# Designing a minibinder for prophage CP4-57 integrase

The binder covers a patch of strands, edged by loops and a helix, on prophage CP4-57 integrase from Erwiniaceae. This surface is rich in arginine and lysine, with tyrosine, methionine and other hydrophobic side chains among them. The target sequence may represent just one domain of the protein.

Target: MARQTKPLNNTEVKNAKVAGRALVLYDGDALELQVTPGGSKLWRFRYYKPFTRKRAMISFGSYPSVSLSEPRQNRESARALLSKDVNPQEH

The minibinder has 63 residues, forming two helices joined by a loop.

Starting design: HMSRAQLERRADYYERRMPRLMREIDEAQAMGRLGEAAADRAIDAYWDTEELRDETFRLIDAQ

The two are predicted to dock like this:
Amino acid sequence: MARQTKPLNNTEVKNAKVAGRALVLYDGDALELQVTPGGSKLWRFRYYKPFTRKRAMISFGSYPSVSLSEPRQNRESARALLSKDVNPQEH
Amino acid sequence: HMSRAQLERRADYYERRMPRLMREIDEAQAMGRLGEAAADRAIDAYWDTEELRDETFRLIDAQ
Repeated sequence: MARQTKPLNNTEVKNAKVAGRALVLYDGDALELQVTPGGSKLWRFRYYKPFTRKRAMISFGSYPSVSLSEPRQNRESARALLSKDVNPQEH
Repeated sequence: HMSRAQLERRADYYERRMPRLMREIDEAQAMGRLGEAAADRAIDAYWDTEELRDETFRLIDAQ
């Protein structure tokens, strides 16, 4: 069942914290922020590999070194490659 | 079938597993081509675990 989500804002990303459990915040269009119990914040993008259709995930870097705007641009670049049947992980 | 307490313990198991799988994906991908098969397996396990956690939360919320 799909839940209604809204894009993240900078405050939500900055203040994301866990109480001893992993937390995943979704920006939409398969971009997410994975927050570990240790407080690491990793930008990841989920997709299906062209042709094989295997489930895949690539890293767009860590917050705060990588802000919210950069992974959003990387997501759009990855989506463009996928529309051409190119695996973003190999590009 | 399952009590709220049983569902909460199951959700806790999945939530503890997710950060382990996050690390496994990162470590496998850091190996490049040599880690590709391990990364594929860890990514599949992560997606499956996330789905199971989310379903468990839906059952808890339905209590």

Nothing here is measured; every structure and outcome is a prediction. Each candidate carries mutations in the binder and is compared with the parent, the best design up to that point.

## The target's strands and neighbouring loop

Binder W47, in helix 2, lies against target R46, Y48 and R55. What does W47K do?

Result: Predicted binding is greatly reduced, and the candidate cannot be placed reliably on the target. The broad tryptophan ring probably gives the arginines and tyrosine a surface to rest on, whereas lysine is narrow and brings positive charge into a positive patch.

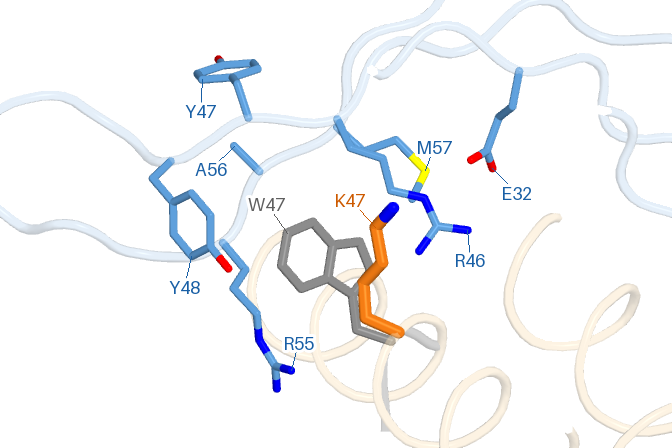
W47K laid onto the parent's pose near target R46, Y48 and R55, with the old side chain gray, the new one orange and target residues blue. Throughout, dashed lines are the polar contacts of just the one model drawn; the description keeps to bonds found in a majority of the models.

Binder E15 packs and forms a salt bridge with target R21, I43 rests on target R55, A56 and M57, and D48 pairs with target R55. How does E15N/I43V/D48S fare?

Result: Predicted binding is essentially unchanged, so the parent stays. V43 keeps the same partners, while N15 and S48 only graze the target. The two salt bridges seem dispensable, although new contacts elsewhere may compensate.

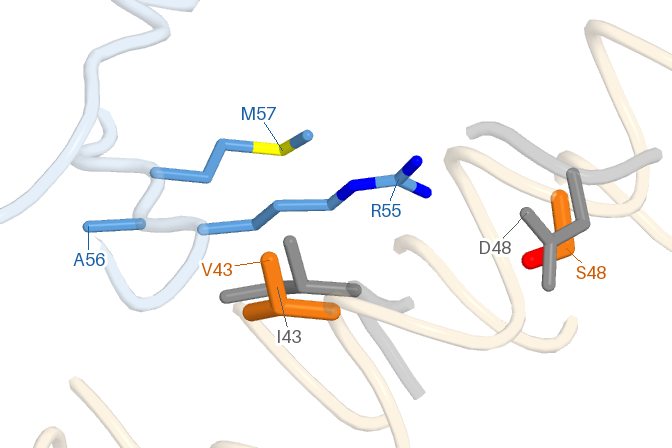
I43V and D48S beside target R55, A56 and M57.

In helix 1, D12 forms a salt bridge with target R21, and I25 brushes target R44 and M57. What follows from D12W/I25V?

Result: Little change in affinity is expected, and neither mutation is kept. W12 finds no lasting partner, and V25 just reaches target R44. Target R21 loses its bridges to binder D12 and E15 but gains one to binder D61, suggesting that one acid can stand in for others.

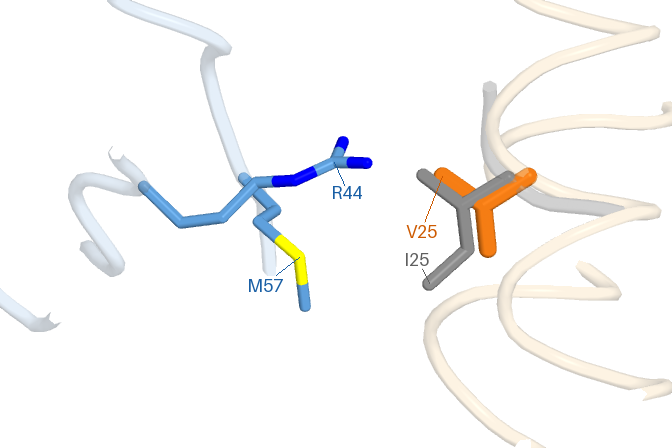
I25V with target R44 and M57.

Binder D26 makes slight contact with target R44, while F57 has no consistent partner. What happens with D26Q/F57Y?

Result: Predicted binding is improved, and this candidate becomes the parent. Q26 has no steady contact, but Y57 lies against target R21. The binder shifts, adding a hydrogen bond from Y46 to target Q34 and salt bridges from E50 to target R44 and D61 to target R21, while binder E15 lets go of that arginine. The new seating may explain the gain, though neither mutation can be credited alone.

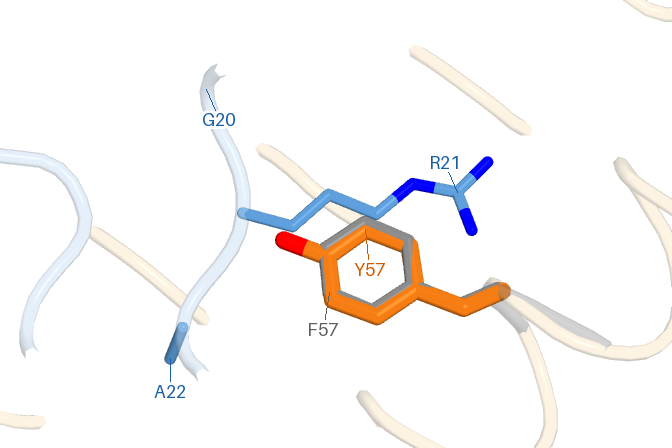
F57Y near target G20, R21 and A22, with the old binder laid onto the new pose.

Binder E15 now skims target R21, A22 and P37, while Y46 hydrogen-bonds to target Q34 and R44 and rests on target M57. How does E15F/Y46W compare?

Result: Predicted binding is about the same, and the parent is retained. F15 nestles against target V18, R21, A22 and P37, and W46 against target Q34, R46 and M57. The extra packing may be offset by the loss of tyrosine's hydrogen bonds and of binder E50's bridge to target R44.

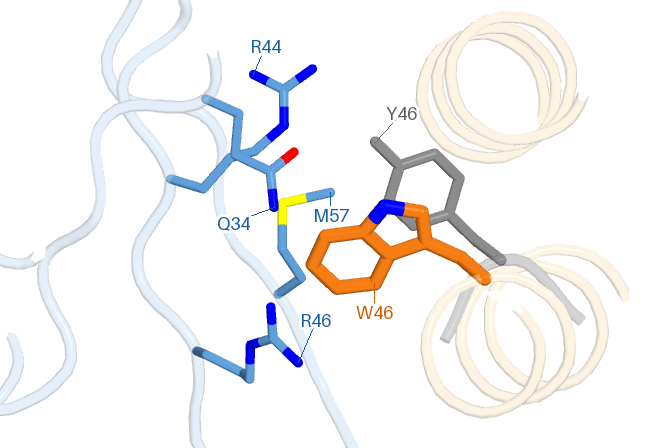
Y46W among target Q34, R44, R46 and M57.

## Charged positions in and around the interface

Binder D12, E27 and D54 have no regular contact with the target. Does D12A/E27R/D54N make a difference?

Result: The trio is expected to enhance affinity and is carried forward. The new side chains also lack partners, but elsewhere I25 meets target M57, Q29 hydrogen-bonds to target Q89, and R53 reaches target A22. An indirect effect on the helices or their charge balance is plausible, with no single mutation identifiable as the cause.

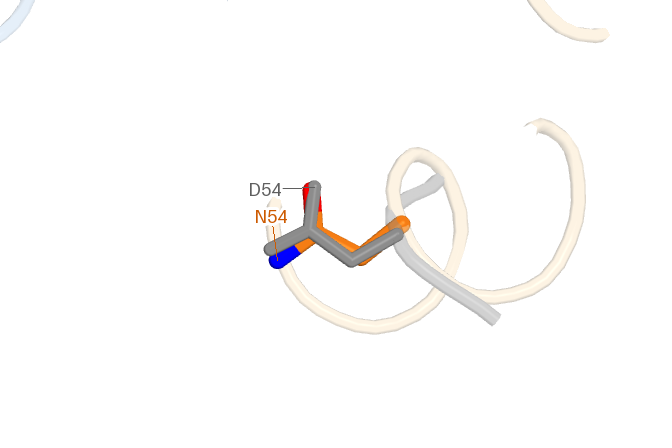
D54N, with no target residue near enough to draw.

In this parent, E15 leans on target P37, and D61 forms a salt bridge with target R21. What is the effect of E15K/D61M?

Result: A large reduction in affinity is expected, and no dependable pose emerges. Removing two acids and adding a lysine probably makes this end of the binder a poorer match for target R21, though the two effects cannot be separated.

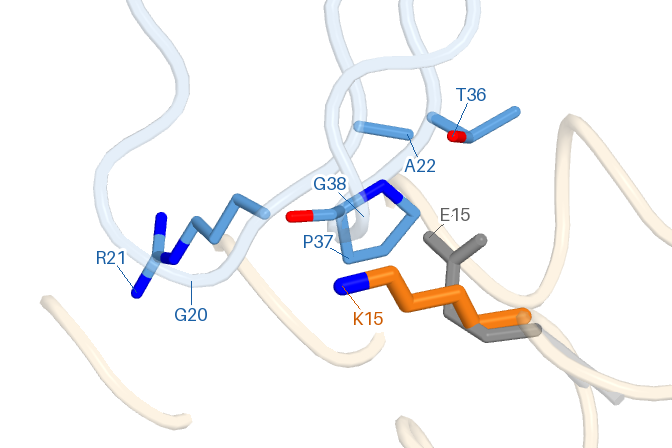
E15K laid onto the parent's pose near target R21, A22 and P37.

Binder E15 touches target P37. E36 pairs with target K49 while lying near the like-charged target E90, and D40 bridges to target K49 and K54. Where does E15K/E36R/D40L lead?

Result: Predicted binding is sharply reduced. K15 hydrogen-bonds to the backbone of target G20, but R36 has no stable partner and L40 scarcely reaches target K49. Losing the salt bridges while making the binder much more positive is a likely cause on so basic a surface.

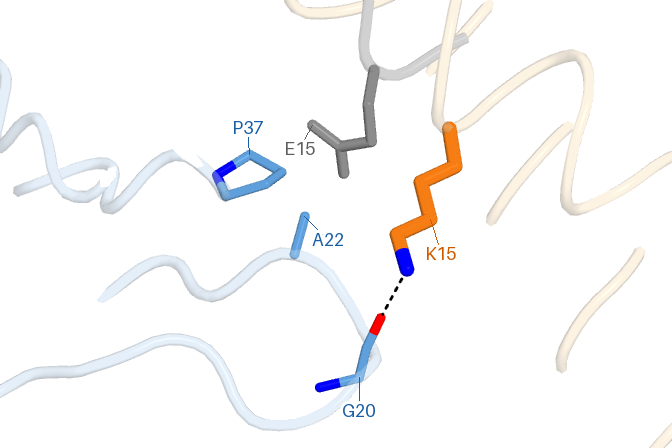
E15K beside target G20, A22 and P37.

Binder D44 holds target R55 through a salt bridge, packing and a backbone hydrogen bond. Y57 lies against target R21 and hydrogen-bonds to the backbone of target A22. What about D44N/Y57L?

Result: This pair is expected to reduce affinity greatly. The pose shifts, N44 hardly meets target R55, and L57 keeps the packing but loses the hydrogen bond. Aspartate's charge, tyrosine's hydroxyl-bearing ring, or both may be needed to seat helix 2.

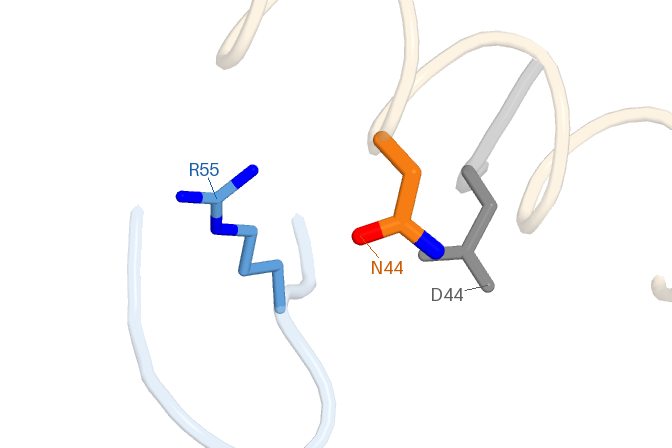
D44N next to target R55.

Binder E36 pairs with target K49, and E50 with target R44 and R46. What comes of shortening both acids with E36D/E50D?

Result: Predicted binding holds roughly level, so the parent stays. D50 retains both salt bridges, whereas D36 loses its contact. Position 50 apparently accepts either length of acid, and the bridge from position 36 seems to contribute little.

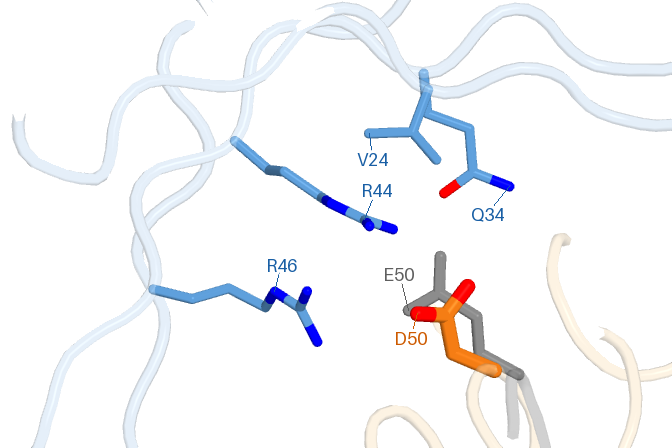
E50D with target V24, Q34, R44 and R46.

Binder Y57 contacts target R21 and the backbone of target A22. How does Y57R fare on its own?

Result: Predicted binding is much reduced, with no reliable placement of the binder. Arginine probably repels target R21 while giving up the aromatic face that rests against it. This single mutation shows that position 57 matters, without separating charge from shape.

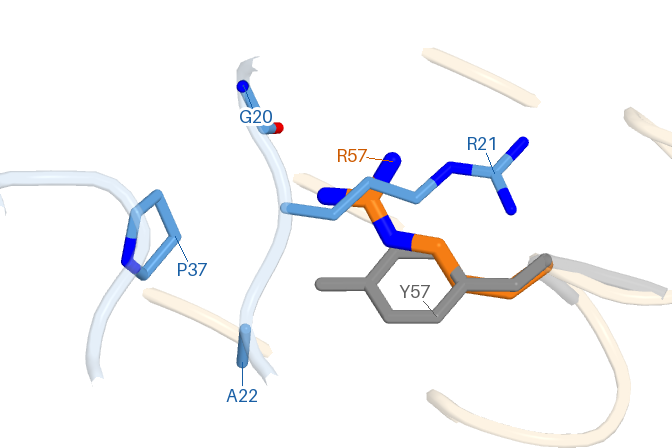
Y57R laid onto the parent's pose near target G20, R21, A22 and P37.

## The binder's loop and flanking helices

Binder E15 rests on target P37, and the loop's E36 bridges to target K49. What if both become hydrophobic, as in E15I/E36F?

Result: Expected affinity is strongly reduced, and the complex has no trustworthy pose. The contacts do not explain this well, since earlier candidates tolerate phenylalanine at 15 and loss of the bridge at 36. These particular side chains, or the combined loss of negative charge, may be responsible.

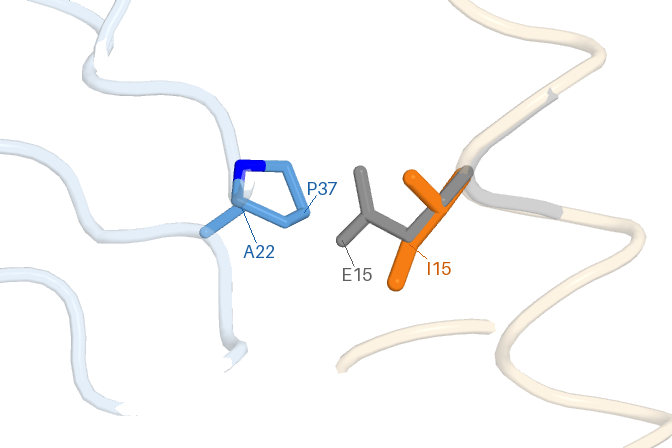
E15I laid onto the parent's pose beside target A22 and P37.

Binder D40 pairs with target K49 and K54, while R53 lies against target A22. What does D40A/R53N bring?

Result: Predicted binding is reduced by a wide margin. Neither new residue keeps a steady contact. Both candidates that replace D40 fare poorly, which suggests that its charge matters, although each also carries other mutations.

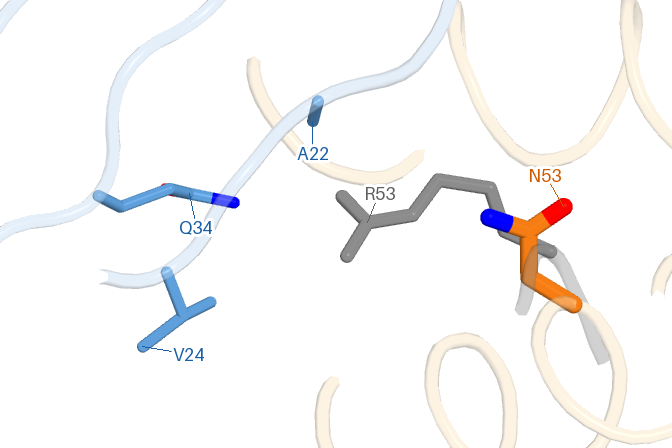
R53N with target A22, V24 and Q34.

Binder A42, in helix 2, has no lasting contact with the target. How does A42L compare?

Result: The mutation is expected to enhance affinity, making this the new parent. The leucine has no steady target partner either. However, binder L34 now packs against target I58, and binder Q29 trades its hydrogen bonds to target M57 and Q89 for one to the backbone of target S59. The larger side chain may adjust packing within the binder and so reposition the loop region.

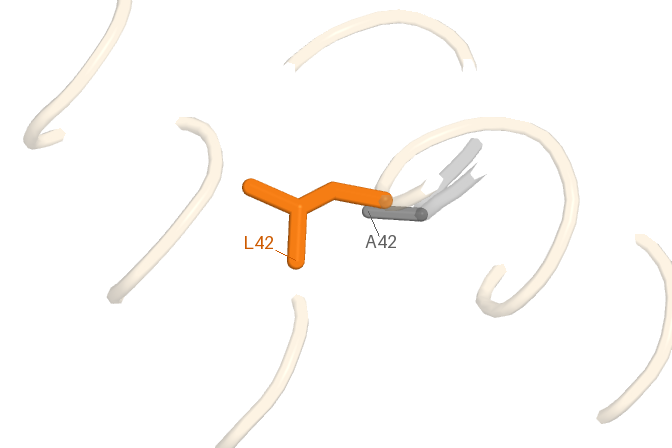
A42L, with no target residue within drawing range.

Binder Y14, in helix 1, likewise has no regular target partner. What does Y14L do?

Result: Predicted binding is practically unchanged, and the tyrosine stays. L14 makes no steady contact and the other contacts persist, so this position probably has little role in recognition.

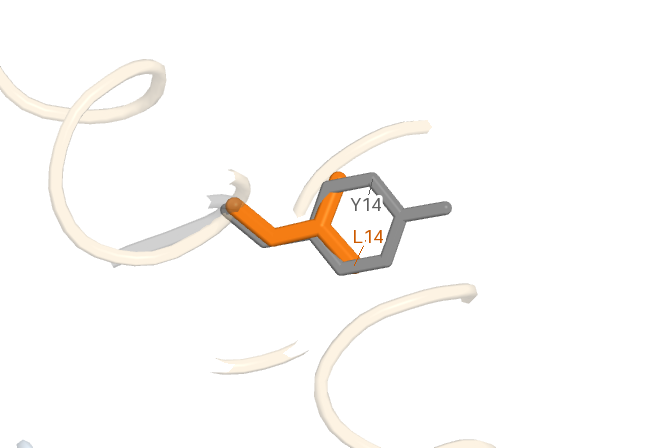
Y14L, with no target residue close enough to show.

Binder D44 makes a salt bridge and a backbone hydrogen bond with target R55, and W47 covers target R46, Y48 and R55. What is the outcome of D44Y/W47D?

Result: Predicted binding is heavily reduced. In a shifted pose, Y44 lies against target R46 and R55, and D47 pairs with target R46. The binder still offers a ring and an acid, so the patch seems to need these groups in particular places.

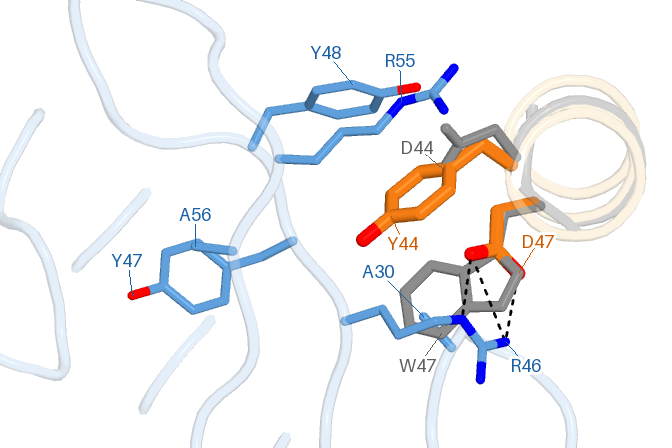
D44Y/W47D near target R46, Y48 and R55, with the old binder laid onto the new pose.

## The whole interface

The best design is the A42L candidate, which carries D12A/D26Q/E27R/A42L/D54N/F57Y. Its predicted binding is greatly improved over the start, and its interface is modelled with confidence.

Final design: HMSRAQLERRAAYYERRMPRLMREIQRAQAMGRLGEAAADRLIDAYWDTEELRNETYRLIDAQ

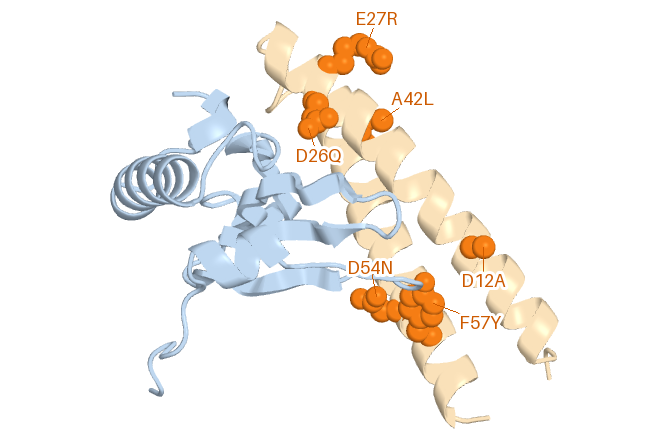
The final complex, with the target pale blue, the binder pale orange and side chains that differ from the start as orange spheres.

The predictions favor a helix 2 that presents aromatic rings among acids. W47 covers target R46, Y48 and R55, Y46 hydrogen-bonds to target Q34 and R44, and Y57 lies against target R21. Acids at binder positions 40, 44, 50 and 61 meet target K49, R55, the R44 and R46 pair, and R21, respectively, though none is tested alone.

Hydrophobic binder residues M22, I25 and I43 gather around target M57, while Q26 and Q29 hydrogen-bond to target S59. Valine at 25 or 43, tryptophan at 46 and aspartate at 50 appear tolerable, and leucine is favored over alanine at 42 despite lacking direct contact.

The predictions argue against positive side chains at 47 or 57, exchanging the places of acid and ring at 44 and 47, and stripping away the acids at 40, 44 and 61 that face this basic surface.